Recognition of E2 family protein E by a minibinder

A phenylalanine, set beside a proline in a loop, marks one edge of the binding site on the bacterial E2 family protein E. The site also takes in the preceding strand and a helix bearing two arginines. Here an 88-residue minibinder is mutated against it in steps, each compared with the best design so far, called the reference. All structures and binding effects described are computed predictions, not measurements.

Target sequence: MVWDEWQRYRLAADRQALLQQFPGFDFFNPFGRTFVYGVYHSNTGHPYGIRIYLPAGYPDECPTTYVTEPLPLMGYTQPIVAYGTSHEMHTWASDREGWVKVCTYRPEMWSAAISIVKIVRKAMLWVTAYECHLQDGSPISRFLMDA

Starting binder: MRLSMRIRIELKNPDREIVFEIPELKVGETRTIEADGFRIEVEYSEAKRKPSLTIAVNNQLAFAGDDFDDDYESQLSNGYTFRLYRLR

Structure prediction before any mutation:
Amino acid sequence: MVWDEWQRYRLAADRQALLQQFPGFDFFNPFGRTFVYGVYHSNTGHPYGIRIYLPAGYPDECPTTYVTEPLPLMGYTQPIVAYGTSHEMHTWASDREGWVKVCTYRPEMWSAAISIVKIVRKAMLWVTAYECHLQDGSPISRFLMDA
Amino acid sequence: MRLSMRIRIELKNPDREIVFEIPELKVGETRTIEADGFRIEVEYSEAKRKPSLTIAVNNQLAFAGDDFDDDYESQLSNGYTFRLYRLR
Repeated sequence: MVWDEWQRYRLAADRQALLQQFPGFDFFNPFGRTFVYGVYHSNTGHPYGIRIYLPAGYPDECPTTYVTEPLPLMGYTQPIVAYGTSHEMHTWASDREGWVKVCTYRPEMWSAAISIVKIVRKAMLWVTAYECHLQDGSPISRFLMDA
Repeated sequence: MRLSMRIRIELKNPDREIVFEIPELKVGETRTIEADGFRIEVEYSEAKRKPSLTIAVNNQLAFAGDDFDDDYESQLSNGYTFRLYRLR
């Protein structure tokens, strides 16, 4: 098991809250590199795979959030990963499989008090802003507030 | 005696119902059951307050906790209902 006793207690509480608010999301790989995954169906009816990796120091360390499907995730003129690292798109540099790494919380602004449910909600908001970007090429950040 | 429990796991969809029993699961044990197209991983861990039980079905977390009523139920992404019973 990767998780200490107190972390397991926190993960159980997170899972209970997650299933209550977003029943299509759950925890996977609990005996290894644990992640939360679910498919978000946007207001336009399009499905998006959202994956949140929990670091070994969770909840003291900030999770990393990805949009894993569709792959590649296409922006207005090019794949989102090709837009580079900027606050305009609210993303970090891609570090695996070409997945878009979404900026939900900066590490220095993270605290253990923040619920996994808030991360899922922020990822869903990013997807909504992404769909607005697809309409006219506006930066994703125009439709988001910073954490 | 060291802490142990007897558990029953049921996996059910409209077409099938599959049952796994673990007659004695002791604190500190892990079990892996591969049968009928499922990989079930069980860990019953020592802890200061209460032992904790973790169960994954095909890598999805199906149960995590140190207490449950006579039964527990959740839905899995593969279309099966997971049920867990603590037996006498």

At the outset, binder Glu41 and Glu43 rest against that phenylalanine, target Phe31, while binder Thr54 and Ala56 cover both Pro30 and Phe31. Binder Asn59, Gln60 and Leu61 run alongside target residues 26 to 30. On the target helix, Arg8 hydrogen-bonds to binder Ser45 and Ser52, Arg15 to binder Tyr72 and the Leu61 backbone, and Glu5 to the Lys48 backbone. Every mutation below belongs to the binder.

G37D likely leaves complex formation about the same in the prediction. Neither glycine nor aspartate at this loop position makes steady contact with the target, so the new charge has no evident partner. Elsewhere, binder Gln60 gains packing against target Asp26, to no apparent benefit. The starting design remains the reference.

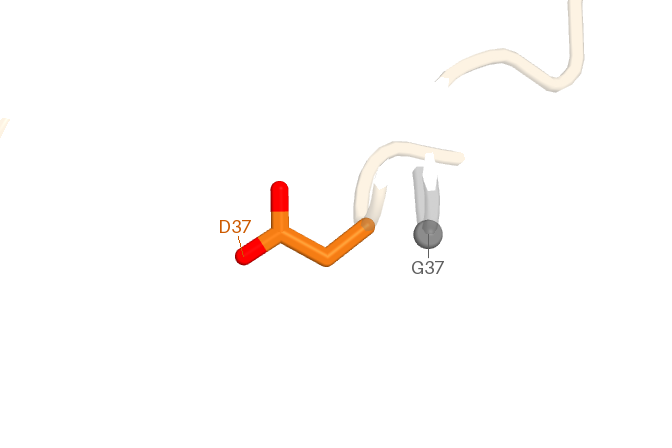
G37D, with no target residue near enough to draw; in the close-ups, old side chains are gray, new ones orange and target residues blue. These views use one predicted model apiece and draw its polar contacts as dashes; a bond that most other predictions lack is treated as absent in the text.

With K48N/L61E in place, the binder is predicted to fall far below the reference, and its position on the target becomes uncertain. Binder Lys48 holds Glu5 through its backbone, which asparagine could also supply. Leu61, on strand 6, packs against target Arg15, Phe27 and Pro30 and pairs its backbone with Phe27. A carboxylate in that largely nonpolar niche is the likelier culprit, although the mutations are not separated.

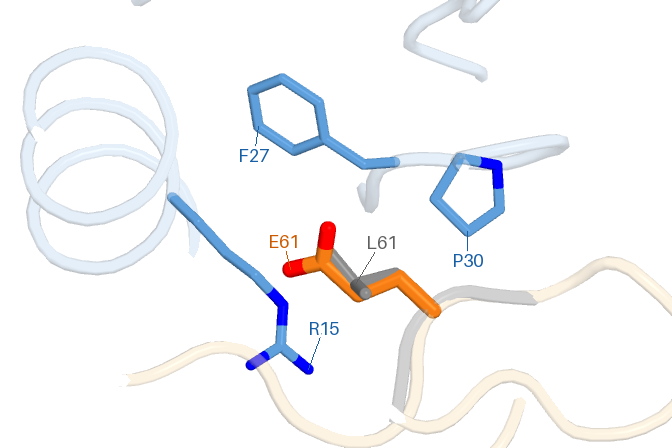
L61E, superposed on the reference pose, with target Arg15, Phe27 and Pro30.

A62V appears to impair predicted binding, leaving no reliable docking arrangement. Binder Ala62, also on strand 6, only grazes target Arg15. Valine ordinarily suits a strand, so the loss may reflect a lack of room for its branched side chain.

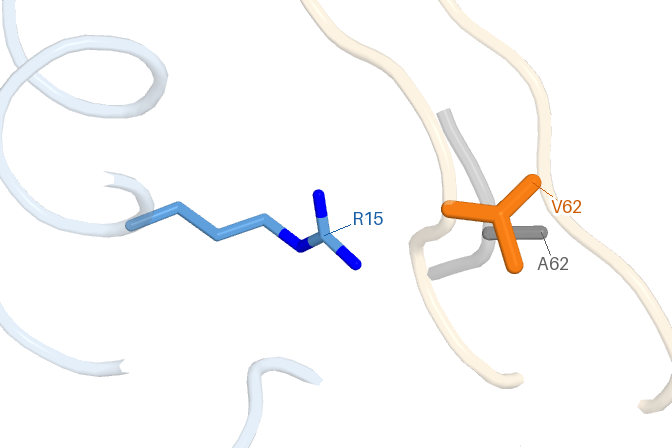
A62V beside target Arg15.

For N59Q/A62N, the computed verdict is strongly detrimental, and the complex is poorly defined. Binder Asn59, in the loop before strand 6, packs against target Asn29 and shares a backbone hydrogen bond with it. Glutamine keeps the amide but lengthens the side chain, while asparagine enlarges position 62. Either could disturb the alignment of the two chains.

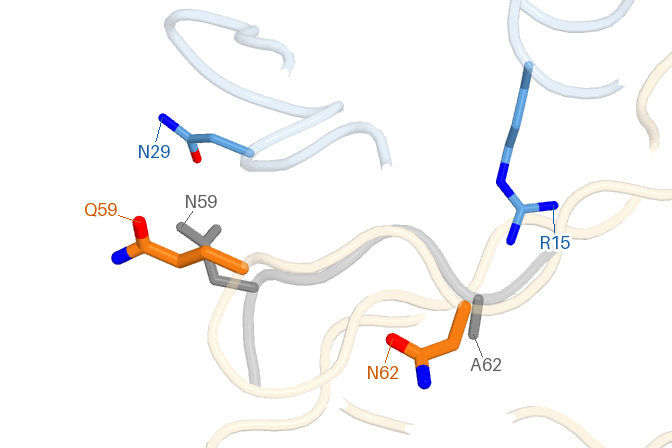
N59Q/A62N with target Arg15 and Asn29.

Our model suggests that E46W/S52R/L61I severely hinders recognition, with no dependable placement of the binder. Binder Glu46 lightly brushes target Arg8 and Ser52 hydrogen-bonds to it, so the variant brings a bulky ring and a like charge toward that arginine. Isoleucine also moves the branch point of the side chain that meets Phe27 and Pro30. The blame cannot be apportioned.

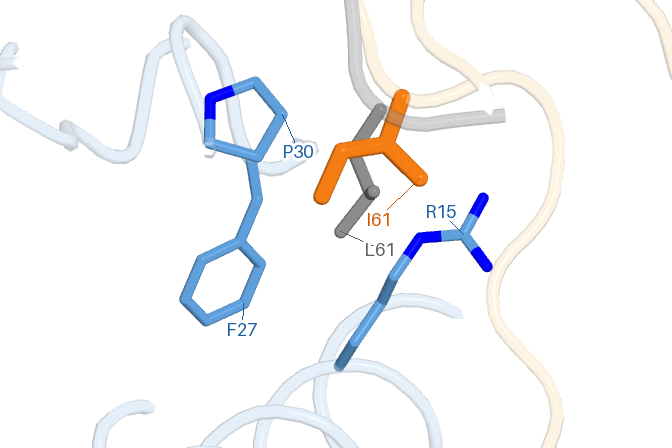
L61I with target Arg15, Phe27 and Pro30.

R49K likely disfavors complex formation, and the predicted binding mode becomes unclear. Binder Arg49 sits in a loop, in marginal contact with target Glu5 and Tyr9. Lysine preserves the charge but lacks the flat guanidinium group; such faint contacts do not explain the loss.

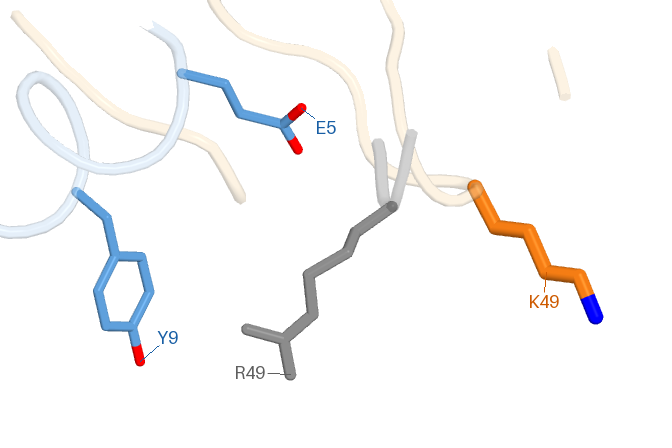
R49K, superposed on the reference pose, with target Glu5 and Tyr9.

With S45A in place, the binder is predicted to outbind the reference. Binder Ser45, on strand 4, hydrogen-bonds to target Arg8, whereas alanine scarcely reaches it. That bond is evidently dispensable. A hydroxyl must shed water to bind and may not recover the cost here, though the contacts alone do not account for the gain. The S45A variant becomes the reference.

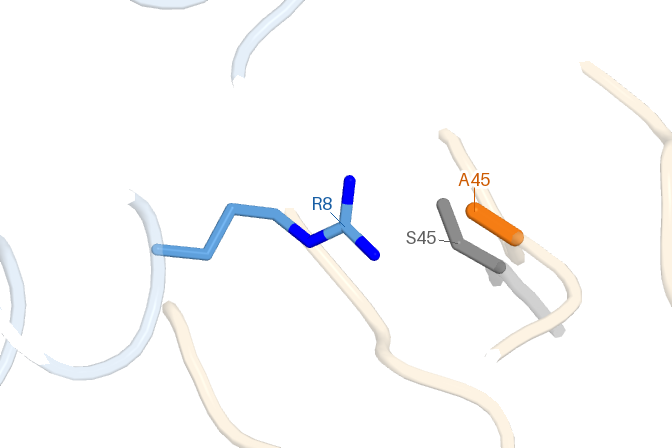
S45A beside target Arg8.

V42F/Q60K appears to impair modelled binding severely, and no trustworthy complex emerges. Binder Val42 is only just within reach of target Phe31, and a ring in its place might disrupt the binder's own packing. Gln60 hydrogen-bonds to target Asp26 and lies against Phe28. Lysine might seem a natural partner for the aspartate, but any such attraction fails to rescue this pair.

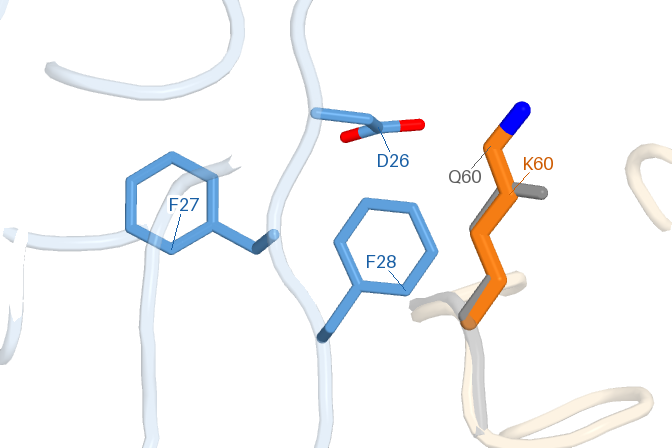
Q60K with target Asp26, Phe27 and Phe28.

L61K draws a strongly detrimental verdict from the prediction, with the binder's placement left in doubt. This step isolates position 61. Lysine trades the branched hydrocarbon packed against target Phe27 and Pro30 for a flexible chain, and brings a positive charge near Arg15. The niche seems to need a nonpolar occupant, consistent with the earlier glutamate variant.

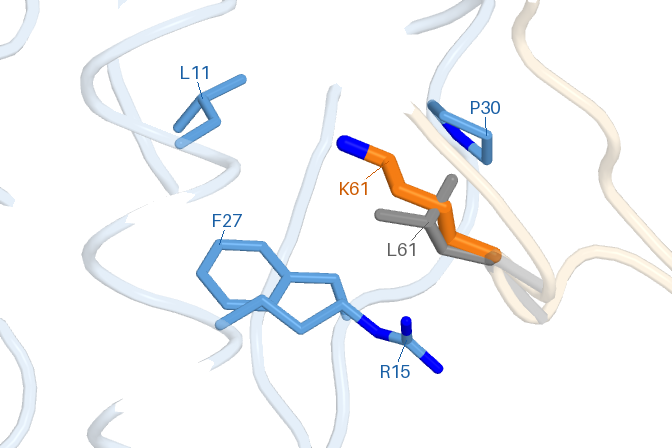
L61K, superposed on the reference pose, with target Leu11, Arg15, Phe27 and Pro30.

Our model suggests that E43D/A45S/L61F hinders recognition. Binder Asp43 keeps the contact with target Phe31 and adds a salt bridge to Arg8, and Ser45 regains its hydrogen bond to Arg8. Phe61 retains the leucine's contacts and extends to target Phe28 and Thr34, while binder Ala64 gains packing on Ala12. However, binder Ala56 loses Phe31, and Asn59 no longer packs on Asn29. The larger ring may displace its neighbors, but the step also undoes the favorable S45A. Added contacts need not mean a better fit.

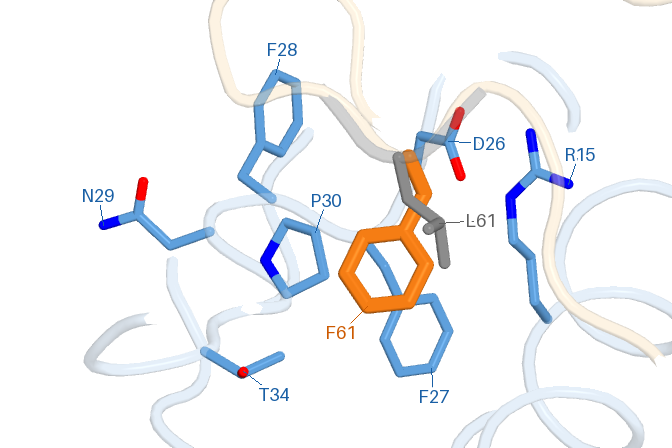
L61F with target Arg15, Phe27, Phe28, Pro30 and Thr34 among the residues drawn.

N59Y likely disfavors complex formation to a large degree, and the model finds no secure pose. The backbone hydrogen bond to target Asn29 could in principle survive any ordinary substitution. Asparagine, however, readily adopts turn conformations that other residues resist, so tyrosine may distort the binder loop or simply crowd it.

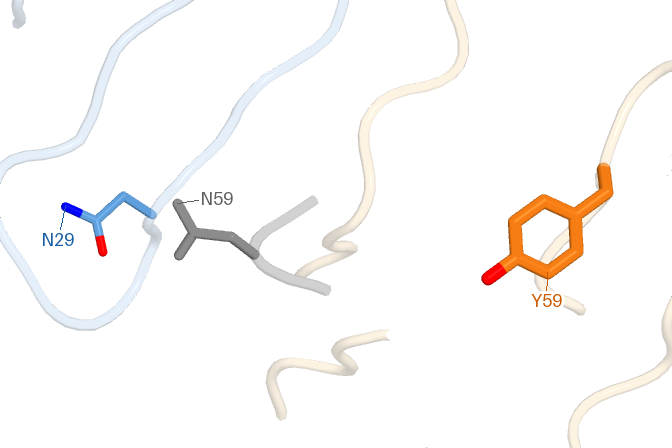
N59Y, superposed on the reference pose, with target Asn29.

With E41N/E46Y/A62Q in place, the binder is expected to underperform the reference badly, and its docking is unresolved. Asparagine shortens the strand 4 side chain that rests on target Phe31, tyrosine removes a negative charge near Arg8, and glutamine again enlarges position 62 beside Arg15. Each is a plausible liability.

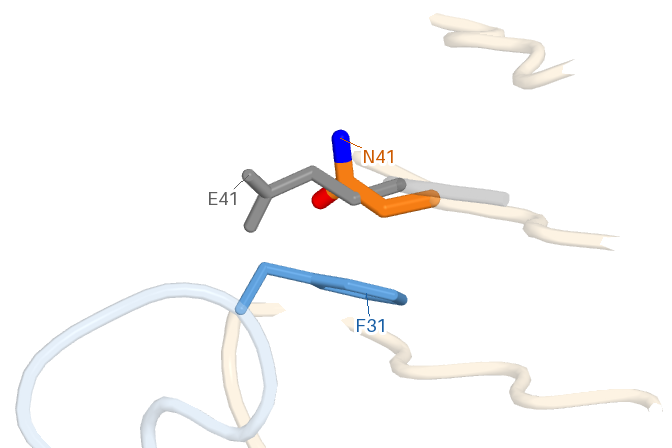
E41N beside target Phe31.

S52D/Y72D appears to improve predicted binding. On strand 5, binder Asp52 replaces the serine's hydrogen bond with a salt bridge and packing against target Arg8. Asp72 gives up the tyrosine's hydrogen bond to Arg15 and has no steady target partner, but binder Ser74 now bonds to that arginine. The Glu46 backbone also gains a hydrogen bond to Arg8, while Asn59 loses its packing on Asn29. The charge pair is an attractive explanation, though it is not tested alone. Both mutations join S45A in the reference.

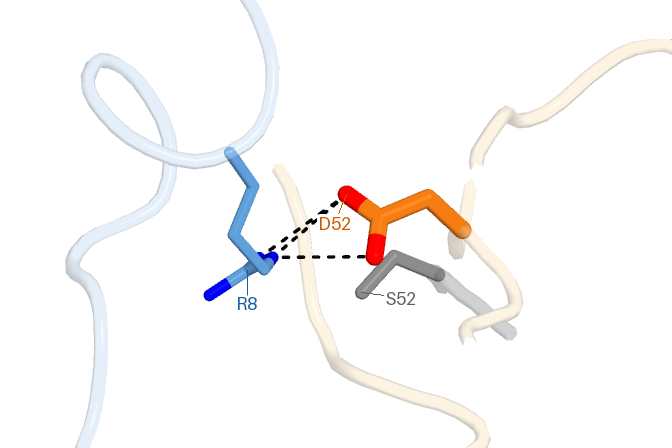
S52D beside target Arg8.

The modelled verdict on A56L/N59R/A62D is heavily detrimental, with no convincing bound arrangement. Binder Ala56 lies against target Pro30 and Phe31, where leucine may be too large. Arginine replaces the loop asparagine opposite Asn29, and aspartate at 62 brings no net reward despite the nearby Arg15. All three enlarge a side chain, so crowding is one possible reading.

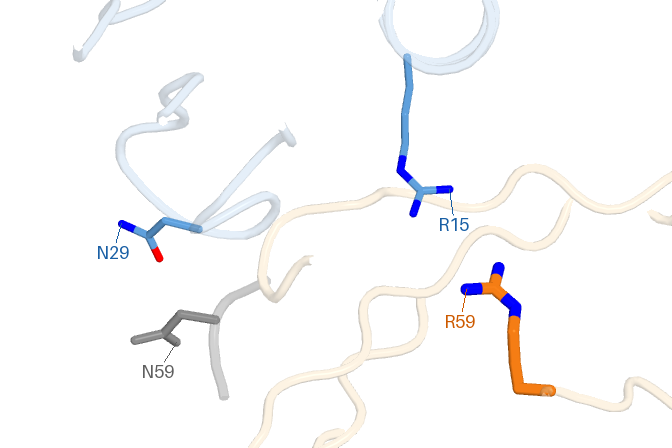
N59R, superposed on the reference pose, with target Arg15 and Asn29.

Our model suggests that A45N/Q60D/L61F greatly hinders recognition and leaves the interface ill-defined. Asparagine returns a polar group to binder position 45, near Arg8. Aspartate at 60 sets a negative charge opposite target Asp26, where glutamine hydrogen-bonds and packs, and offers Phe28 a shorter side chain. Repulsion may thus compound any strain from Phe61.

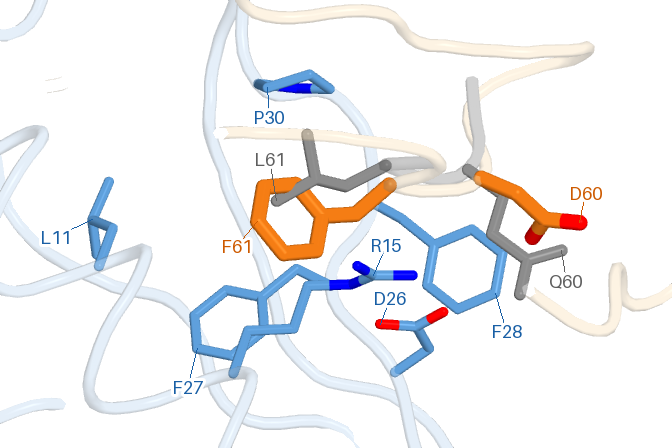
Q60D/L61F, superposed on the reference pose, with target Arg15, Asp26, Phe27, Phe28 and Pro30 among the residues drawn.

L61K/F63M likely weakens complex formation sharply, and the predicted pose is unreliable. Binder Phe63 has only a glancing contact with target Arg15. Lysine at 61 is already very unfavorable alone, presumably through lost packing on Phe27 and Pro30, so this step shows only that methionine does not compensate.

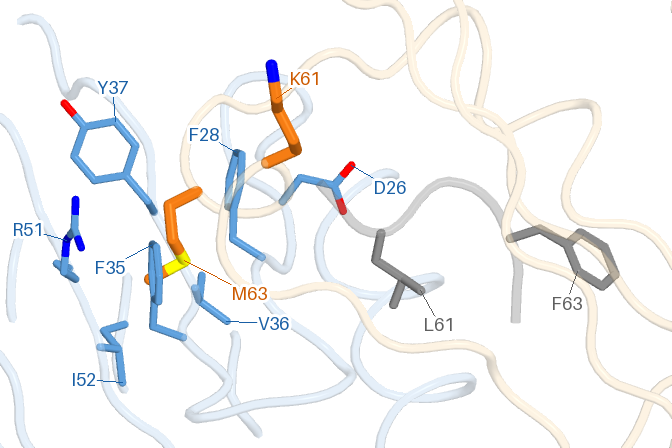
L61K/F63M, superposed on the reference pose, with target Asp26, Phe28, Phe35, Val36, Tyr37, Arg51 and Ile52.

With T54W/N59Q/Q60F in place, the binder is computed to trail the reference by a wide margin, without a settled position. Tryptophan is much larger than the threonine that fits against target Pro30 and Phe31. Phenylalanine at 60 cannot make the glutamine's side-chain hydrogen bond to Asp26, and Asn59 is again replaced. Aromatic residues facing an aromatic surface do not by themselves ensure a fit.

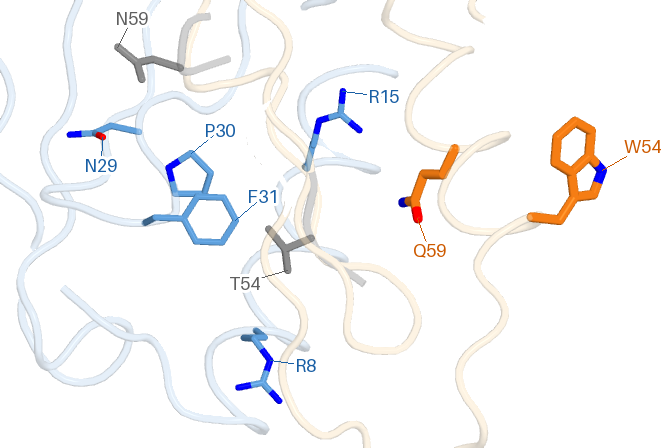
T54W/N59Q, superposed on the reference pose, with target Arg8, Arg15, Asn29, Pro30 and Phe31.

K48G/L61F appears to impair predicted binding greatly. Binder Gly48 keeps the backbone hydrogen bond to target Glu5, and Phe61 again reaches Phe28 and Thr34. Yet the binder shifts, breaking the bonds from Glu46 to Arg8 and from Ser74 to Arg15, along with the packing of Ala56 on Phe31. That last loss also accompanies Phe61 in an earlier step, suggesting that the ring acts as a wedge, although a more flexible glycine loop could contribute.

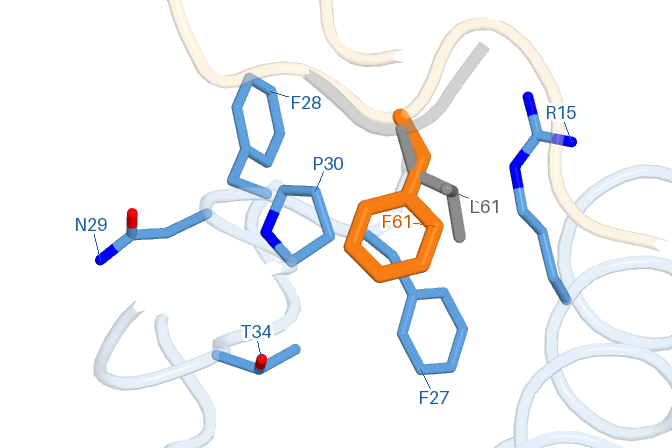
L61F with target Arg15, Phe27, Phe28, Asn29, Pro30 and Thr34.

For T30K/A64I/S77T, the computed verdict is strongly beneficial. On strand 6, binder Ala64 packs only on target Ala12, whereas isoleucine spans Ala12 and Arg8, a pair one helical turn apart. In a binder loop, Thr77 turns the serine's slight touch on target Phe28 into packing. Binder position 30, on strand 3, has no steady target contact before or after. Modest nonpolar additions at 64 and 77 plausibly fill spare room, although no mutation can be credited singly. All three are kept.

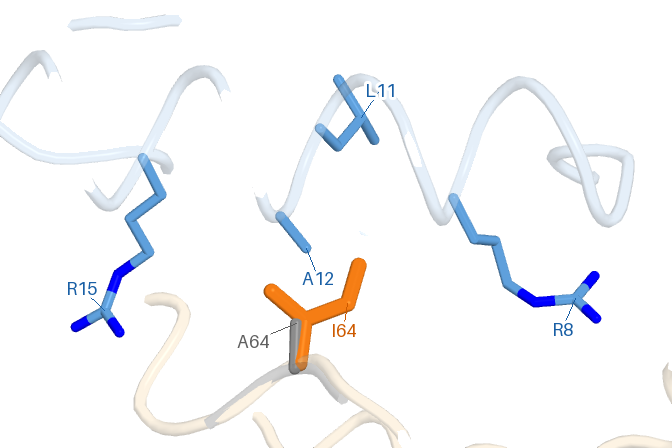
A64I with target Arg8, Leu11, Ala12 and Arg15.

The best design overall therefore carries T30K/S45A/S52D/A64I/Y72D/S77T. It is predicted to bind far better than the starting design, and its interface is modelled with confidence.

Final binder: MRLSMRIRIELKNPDREIVFEIPELKVGEKRTIEADGFRIEVEYAEAKRKPDLTIAVNNQLAFIGDDFDDDDESQLTNGYTFRLYRLR

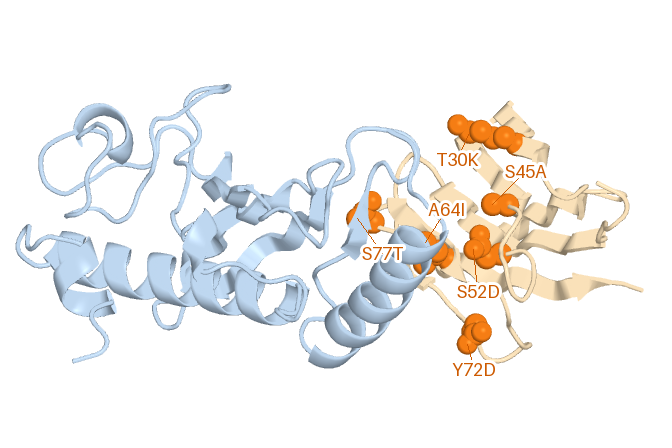
The whole final complex, with the target pale blue, the binder pale orange and side chains that differ from the start as orange spheres.

The predictions favor a binder that keeps its backbone paired with target Phe27 and Asn29. Leucine at binder position 61 fits among Arg15, Phe27 and Pro30, and every variant replacing it fares worse. Beside it, the preferred residues are asparagine at 59, glutamine at 60 for Asp26 and Phe28, and a small alanine at 62. Target Pro30 and Phe31 are covered by the compact Thr54 and Ala56, with Glu41 and Glu43 also resting on the ring.

Along the target helix, the favored designs offer Arg8 a carboxylate at binder position 52, with alanine rather than serine at 45, and hold Glu5 and Arg15 through hydrogen bonds from the Lys48 backbone and from Ser74 and the Leu61 backbone. Medium nonpolar bulk at 64 against Arg8 and Ala12, and threonine at 77 against Phe28, accompany the largest gain. The predictions argue against charge or an aromatic ring at 61, larger residues at 59 and 62, and lysine for Arg49. Bulk at 54 or 56 and like charges opposite Arg8 or Asp26 also look unpromising, though they are seen only in combination with other mutations.